Tuning a minibinder against a bacterial acyltransferase

The target is an acyltransferase from Gammaproteobacteria, possibly a single domain of the enzyme. Every structure and binding outcome described here comes from computation, not from measurement.

Target sequence: MTAIFPDVPFLMRLRGALYTLFVPKNKCGKNFQVSSNVVIKGVEYLFVGNDVYIGPNCVILLRNSLVLQDEVMIAPNCVIADGNHGLSGGSYRYAKGNNGPIFIGKGSWIAANCVILHTTKIGESTVIGAGSVISGDFKSNSIYVSHKPKKL

Starting binder sequence: MELKSEEEAKDYIKEKFKNNESLLEQMARAAGSSSGLSAIKAFEATLNEDQKKAFQEFIKIVEKQ

The predicted pose of the binder on its target:
Amino acid sequence: MTAIFPDVPFLMRLRGALYTLFVPKNKCGKNFQVSSNVVIKGVEYLFVGNDVYIGPNCVILLRNSLVLQDEVMIAPNCVIADGNHGLSGGSYRYAKGNNGPIFIGKGSWIAANCVILHTTKIGESTVIGAGSVISGDFKSNSIYVSHKPKKL
Amino acid sequence: MELKSEEEAKDYIKEKFKNNESLLEQMARAAGSSSGLSAIKAFEATLNEDQKKAFQEFIKIVEKQ
Repeated sequence: MTAIFPDVPFLMRLRGALYTLFVPKNKCGKNFQVSSNVVIKGVEYLFVGNDVYIGPNCVILLRNSLVLQDEVMIAPNCVIADGNHGLSGGSYRYAKGNNGPIFIGKGSWIAANCVILHTTKIGESTVIGAGSVISGDFKSNSIYVSHKPKKL
Repeated sequence: MELKSEEEAKDYIKEKFKNNESLLEQMARAAGSSSGLSAIKAFEATLNEDQKKAFQEFIKIVEKQ
């Protein structure tokens, strides 16, 4: 067992560089940091600003568009998916669904275990609280939280 | 000297591996592994001399940025 931890800054930058090999220069900023066990499919649909961080175990599935502006931080275990499945002959398995863009504004923080669905716009300097499943528009300079657990 | 930026390093590695896109995918998977540098070293060990040299130069440029 090596003493090297998988999320040291250099290793995260190396991952960022490798994950964006095929992202055009004008769509990929500097210092993209990607933690371990991140899956990104459809990188041709990705725009990454400067100093973006993606936490471990995130799954990003793109068919339309994802914009992560400067200093966006995605905490661990998030799912970002800009498409879904439709229904054909009683089955969802192979049916085409809807696709829509996802935009996350500068300096925003997506906390752990969030699901960001297609057609989502998150403003600047905004927090999406842990465990949220969201789509639609979220204002800048705001903090959105998931439902609190019920006291019994 | 010839590679001065991360973007130049990306272009360099893509050109060197252009006829073996499966290696580019393996490279990305090794980088994403929770085993960290161990997975990178294991991937590097599968490369021939020219590929290994190109990969090592890419790593050096990324490290300097």

The binder has 65 residues and four helices, and it sits around a largely hydrophobic helix near the target's N-terminus. From binder helix 1, Lys10 and Lys14 lie along target Leu21 and hydrogen-bond to target Thr20 and the Leu21 backbone, respectively. From helix 2, Leu24 meets target Phe22 and Met27 meets target Leu18, while the backbones of Ala31 and Gly32 bond to target Arg15 and Asn37. Helix 3 touches target Leu11 and Leu14, and helix 4 covers target Phe10, Arg13, Leu14 and Leu18. Each round applies one or two swaps to the running best and is judged against it.

Round 1. Asp11→Glu with Ile13→Leu is worth a look, because the pair improves predicted binding. Both sit in binder helix 1. Position 11 makes no lasting contact with the target as either acid. Ile13 only grazes target Leu21, whereas Leu13, branched farther from the backbone, settles against it. Elsewhere, binder Val62 gains a backbone hydrogen bond to target Arg13, while binder Ala31 loses its packing against target Arg15 and Leu18, and binder Ser34 its bond to target Asn37. The closer hydrophobic fit is a plausible cause, though neither swap is tested alone. Both enter the running best.

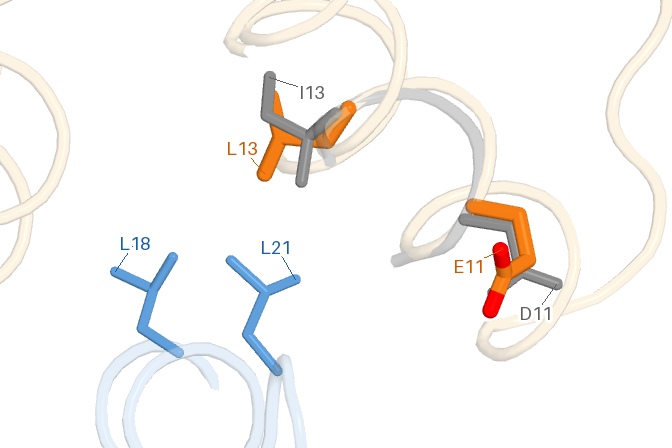
Ile13→Leu and Asp11→Glu with target Leu18 and Leu21, showing old side chains in gray, new ones in orange and target residues in blue. Each close-up shows one of several predicted models, with close polar atoms joined by dashes; a bond that most other predictions lack is treated as absent in the text.

Round 2. The combined Ser35→Gln and Gly36→Ala change hurts predicted binding. Both lie in the binder loop after helix 2. Position 35 stays clear of the target, and the new methyl group at 36 turns a glancing touch on target Leu11 into real packing. The contacts do not explain the loss, although this loop may need glycine's freedom to bend. The pair is dropped.

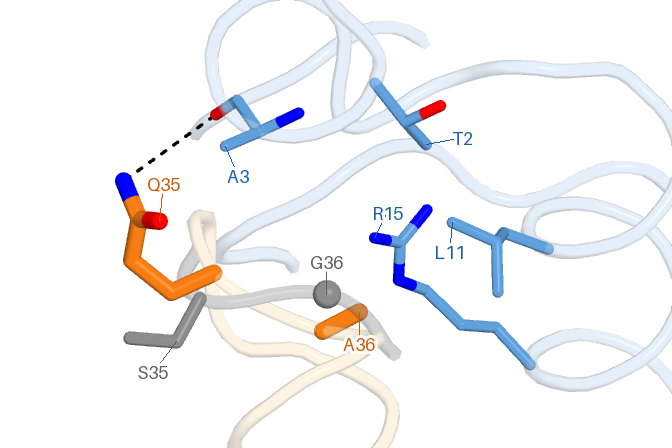
Gly36→Ala and Ser35→Gln with target Thr2, Ala3, Leu11 and Arg15.

Round 3. I'd call Ser34→His with Val62→Trp a heavy loser for predicted binding. Beforehand, Ser34 in the binder loop skims target Pro6, Ser36 and Asn37, and Val62 in helix 4 nestles against target Arg13 and Leu14. The variant cannot be placed reliably on the target. Tryptophan may be too large for valine's space, but the histidine could also be responsible. Neither is kept.

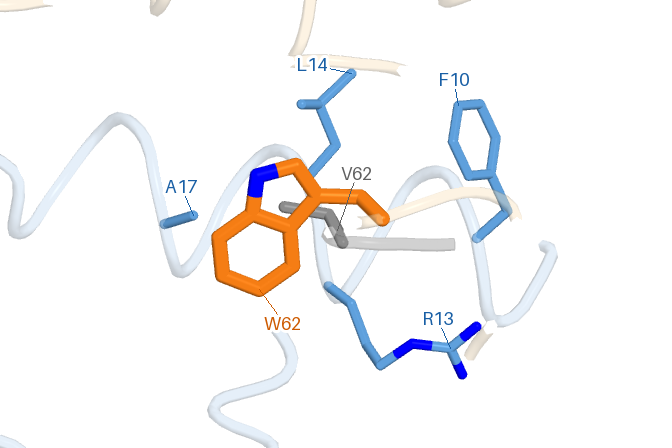
Val62→Trp with target Phe10, Arg13, Leu14 and Ala17.

Round 4. When introduced into this binder, Glu11→Asp and Glu21→Arg have essentially no effect on predicted binding. These positions, in binder helices 1 and 2, do not engage the target before or after, and small contact gains and losses elsewhere appear to cancel. Undoing the earlier swap at 11 costs nothing evident, which hints that Leu13 mattered more in round 1. The running best keeps both glutamates.

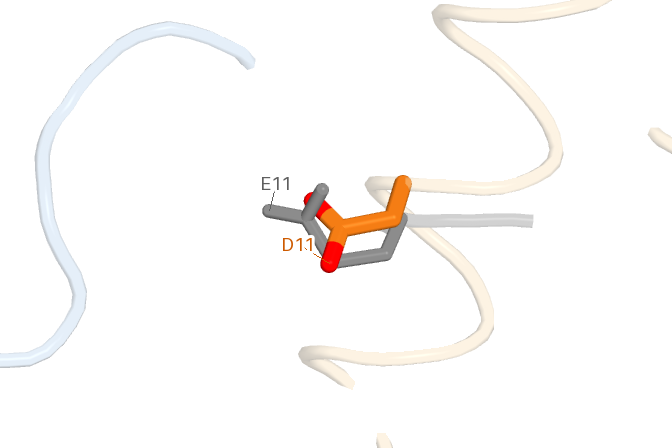
Glu11→Asp, with no target residue near enough to be drawn.

Round 5. Leu24→Asn is worth a look, because it impairs predicted binding. Leu24, in binder helix 2, rests against the ring of target Phe22, and with asparagine the model no longer settles on a trustworthy arrangement. The side chains are similar in size, so the likely problem is a polar amide facing a greasy surface. Leu24 stays.

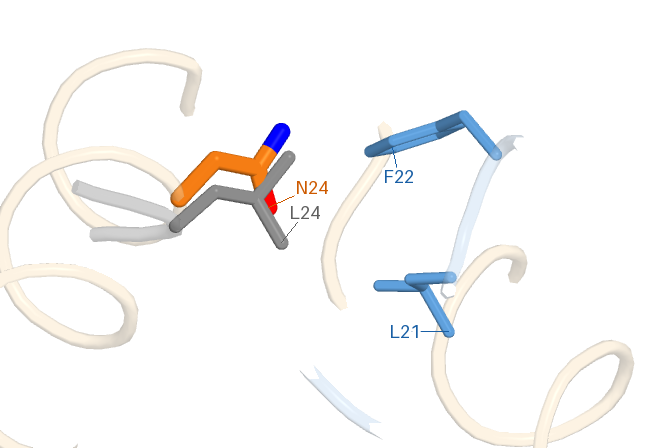
Leu24→Asn with target Leu21 and Phe22.

Round 6. The Phe58→Pro change badly hurts predicted binding. Phe58, in binder helix 4, covers target Leu14, Ala17 and Leu18, while the proline variant has no dependable position on the target. Proline offers much less hydrophobic surface and lacks the backbone NH that a helix needs, so it probably disrupts both the contact and the helix carrying it. The swap is discarded.

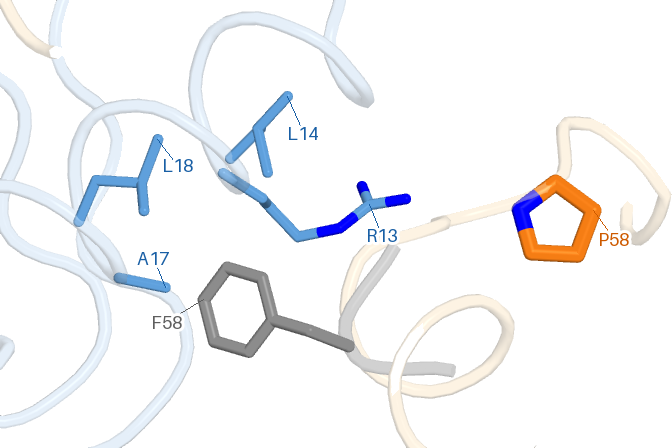
Phe58→Pro, laid onto the earlier design's pose, with target Arg13, Leu14, Ala17 and Leu18.

Round 7. I'd call Met27→Trp with Ser33→Asp a loser for predicted binding. In the running best, Met27 of helix 2 leans on target Leu18, and Ser33 in the loop brushes target Arg15. An aspartate near that arginine might look attractive, yet the variant's placement is too uncertain to show any such pairing. A rigid indole may crowd the space that flexible methionine fills, though the two effects cannot be separated. Both are left behind.

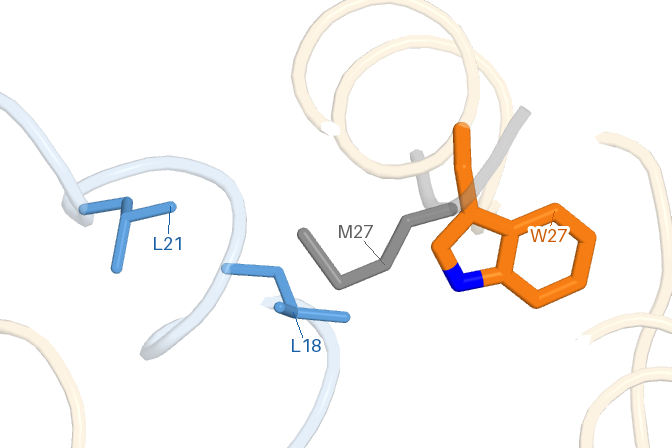
Met27→Trp, laid onto the earlier design's pose, with target Leu18 and Leu21.

Round 8. When introduced into this binder, Ala28→Ile improves predicted binding. Alanine at this helix 2 position makes no sustained contact, but isoleucine reaches target Leu18 and Tyr19. The backbone of binder Ser33 also gains a hydrogen bond to target Arg15, while the bonds from binder Lys14 to target Leu21 and binder Glu63 to target Arg13 drop out. This lone swap earns the credit, probably by covering hydrophobic surface that alanine leaves open. Ile28 joins the running best.

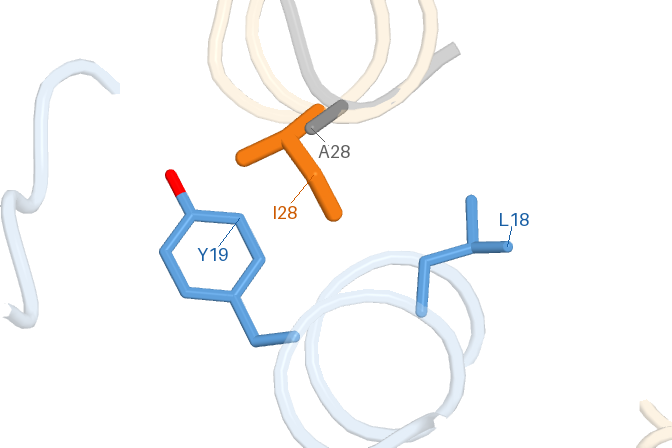
Ala28→Ile with target Leu18 and Tyr19.

Round 9. Ser35→Gly with Phe58→Leu is worth a look, because the pair improves predicted binding. Binder loop position 35 remains out of contact. Leu58 holds on to target Leu14 and Leu18 but gives up Ala17, and binder Lys14 recovers its bond to the target Leu21 backbone. Unlike proline, leucine suits a helix, so position 58 seems to need a helix-compatible hydrophobe and can do without a ring. The gain could come from that fit or from a more flexible loop. Both swaps are carried forward.

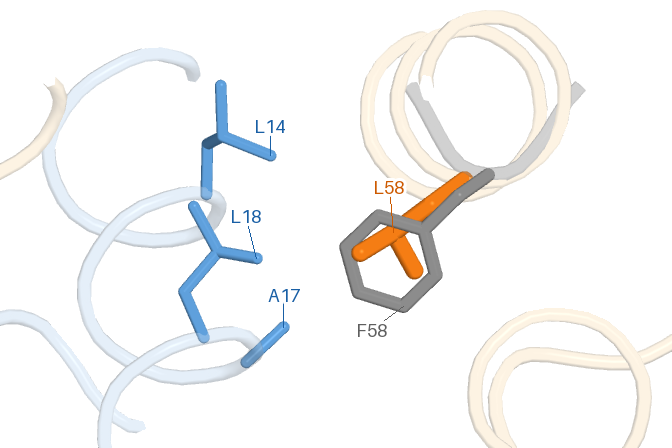
Phe58→Leu with target Leu14, Ala17 and Leu18.

Round 10. The combined Lys14→Phe and Ala31→Gln change sharply hurts predicted binding. Binder Lys14 lays its carbon chain against target Leu21 and Phe22 and hydrogen-bonds to the Leu21 backbone, while binder Ala31 bonds through its own backbone to target Arg15. The variant yields no credible complex. A phenylalanine side chain cannot form lysine's bond, and glutamine may be too long for the close approach at 31. Either could be to blame, and neither is kept.

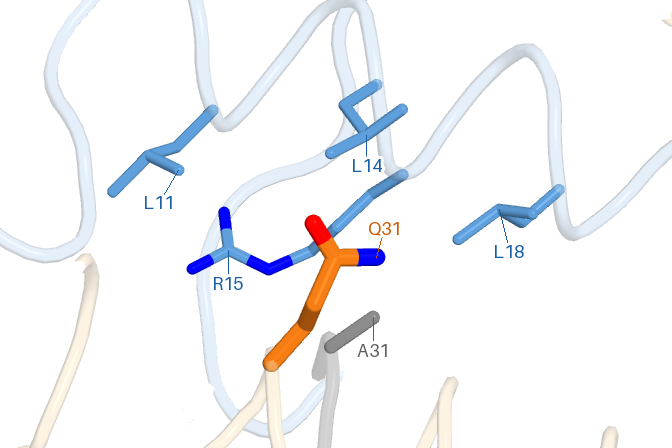
Ala31→Gln with target Leu11, Leu14, Arg15 and Leu18.

Round 11. I'd call Ala31→Gly a heavy loser for predicted binding. The backbone bond to target Arg15 survives, and binder Ile40 even gains contact with target Leu14, so the contacts do not account for the drop. Glycine may loosen the end of helix 2. Taken with the previous round, this suggests that position 31 needs a residue both small and helix-favoring. Ala31 stays.

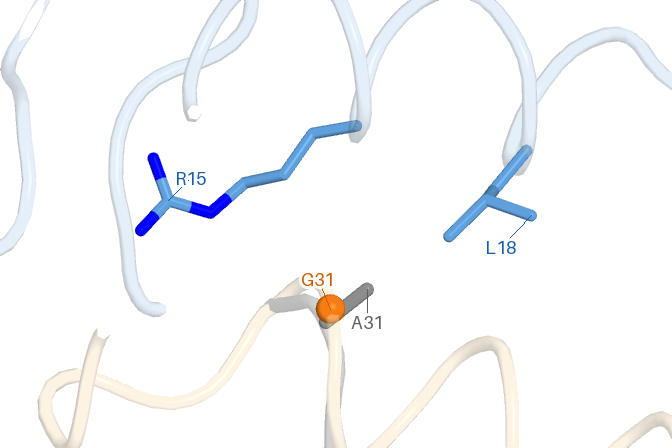
Ala31→Gly with target Arg15 and Leu18.

Round 12. When introduced into this binder, Lys14→Tyr and Met27→Phe severely impair predicted binding. Tyr14 still meets target Phe22 but loses both the packing and the hydrogen bond with target Leu21. Phe27 scarcely reaches target Leu18, which methionine contacts well. New contacts from binder Leu24 to target Leu21 and binder Phe55 to target Leu14 do not make up for this. Rings seem to fit poorly at one or both positions, and the pair is dropped.

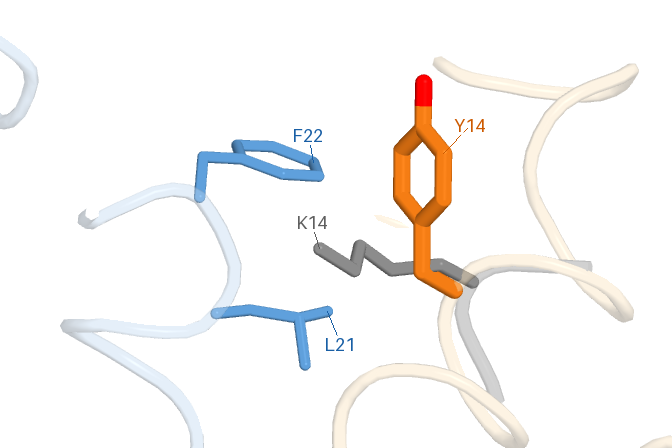
Lys14→Tyr with target Leu21 and Phe22.

Round 13. Met27→Leu with Glu57→Ala is worth a look, because the pair improves predicted binding. Leu27 gives up methionine's contact with target Leu18, and position 57 in binder helix 4 stays off the target throughout. Binder Leu24 gains target Leu21 and binder Phe55 gains target Leu14, but the same gains appear in round 12, so they cannot be the whole explanation. Leucine and alanine both favor helices and may steady the binder itself. Both pass into the running best.

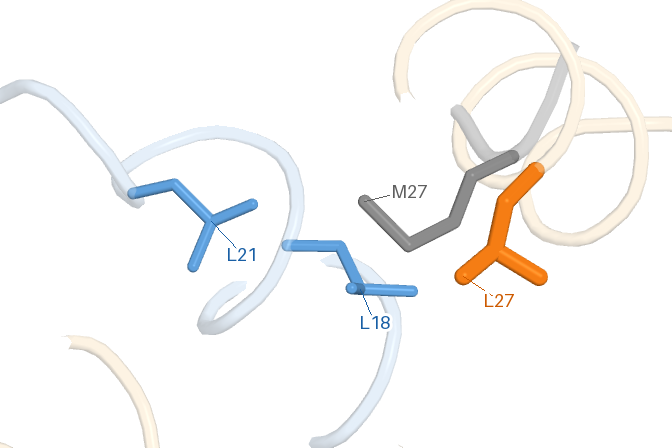
Met27→Leu with target Leu18 and Leu21.

Round 14. The combined Gly32→Leu and Glu63→Tyr change greatly hurts predicted binding. Leu32 keeps the backbone bond to target Asn37 and adds packing against target Arg15 and Tyr19. Tyr63 touches target Phe10, as glutamate does. Binder Gln65 picks up a backbone bond to target Arg13, but binder Ser33 loses its bond to target Arg15 and binder Phe55 leaves target Leu14. Glycine often ends a helix in a conformation that other residues find strained, which may outweigh the added packing, though Tyr63 could contribute. Neither is kept.

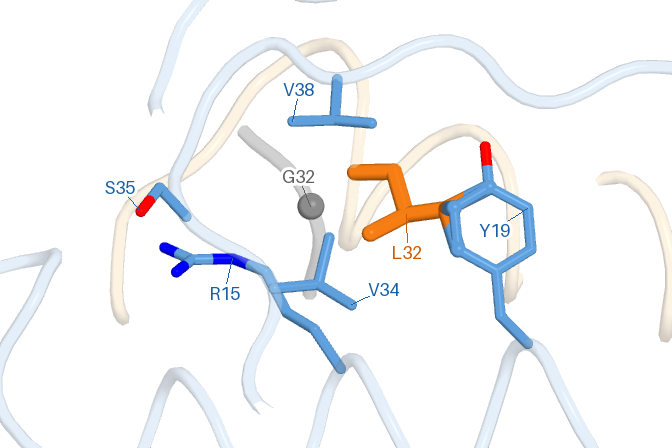
Gly32→Leu with target Arg15, Tyr19, Val34, Ser35 and Val38.

Round 15. I'd call Glu6→Arg with Lys14→Asp a major loser for predicted binding. In binder helix 1, Glu6 only skims target Ala17, whereas Lys14 grips target Leu21 and Phe22. With both charges reversed, the model finds no convincing way to seat the binder. Aspartate is short and cannot donate a hydrogen bond to a backbone carbonyl. Every replacement of Lys14 fares poorly, which points to that lysine, although each comes with a second swap. The running best is unchanged.

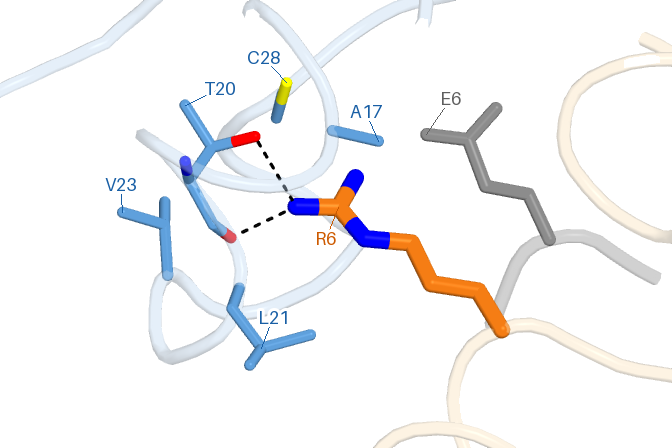
Glu6→Arg with target Ala17, Thr20, Leu21, Val23 and Cys28.

Round 16. When introduced into this binder, Ser34→Leu impairs predicted binding. Like serine, leucine at this loop position makes only faint contact with target Ser36 and Asn37. Binder Glu6 moves onto target Ala17, but binder Ser33 loses its backbone bond to target Arg15. A larger side chain, as with the earlier histidine, may disturb the loop while gaining little from these polar neighbors. Ser34 stays.

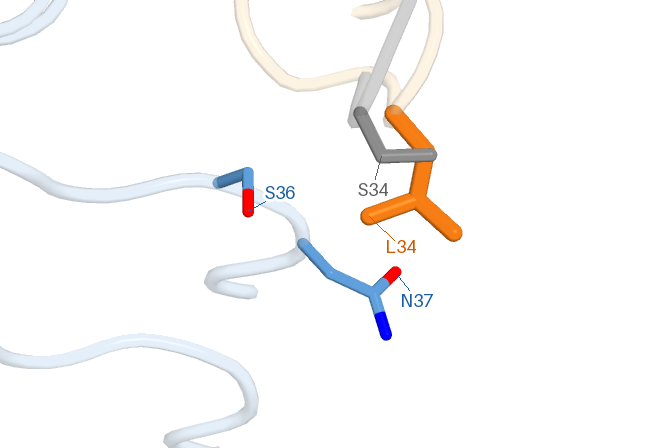
Ser34→Leu with target Ser36 and Asn37.

The best design overall comes from round 13. It carries Asp11→Glu, Ile13→Leu, Met27→Leu, Ala28→Ile, Ser35→Gly, Glu57→Ala and Phe58→Leu. Its interface is modelled with confidence, and its predicted binding is far better than the starting design's.

Final binder sequence: MELKSEEEAKEYLKEKFKNNESLLEQLIRAAGSSGGLSAIKAFEATLNEDQKKAFQALIKIVEKQ

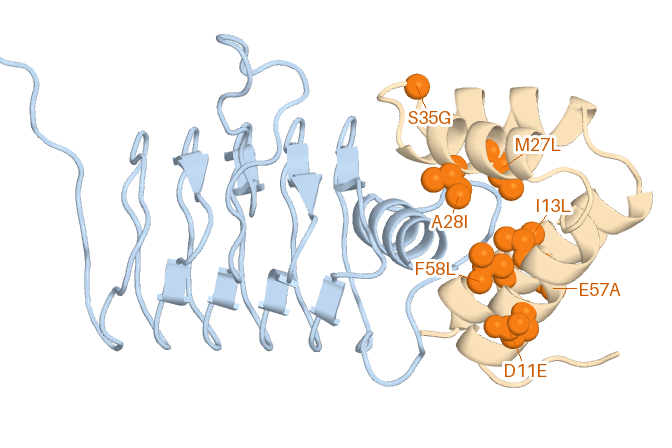
The final complex, with the target in pale blue, the binder in pale orange and the side chains that differ from the start as orange spheres.

The predictions favor a binder that surrounds the target's hydrophobic helix with mostly medium-sized aliphatic side chains. Binder Leu13, Leu24 and Ile28 together cover target Tyr19, Leu21 and Phe22, with single swaps supporting the last two choices. Binder Phe55, Leu58, Ile59 and Val62 cover the stretch from target Phe10 to Leu18. At the edge, the models favor lysine at binder position 14, which supplies both a carbon chain for packing and a hydrogen-bond donor. They also favor a compact turn of Ala31, Gly32, Ser33 and Ser34, whose backbone bonds to target Arg15 and Asn37.

The clearest things to avoid, by these predictions, are a polar residue at binder position 24, proline at 58, glycine at 31 and a bulky hydrophobe at 34. Paired swaps also caution against aromatic rings at 14, 27 and 62, an acid at 14, and larger side chains at 31, 32 and 36. Extra contact is not enough in itself, and the favored designs add it where the binder's helices and turn appear able to keep their shape.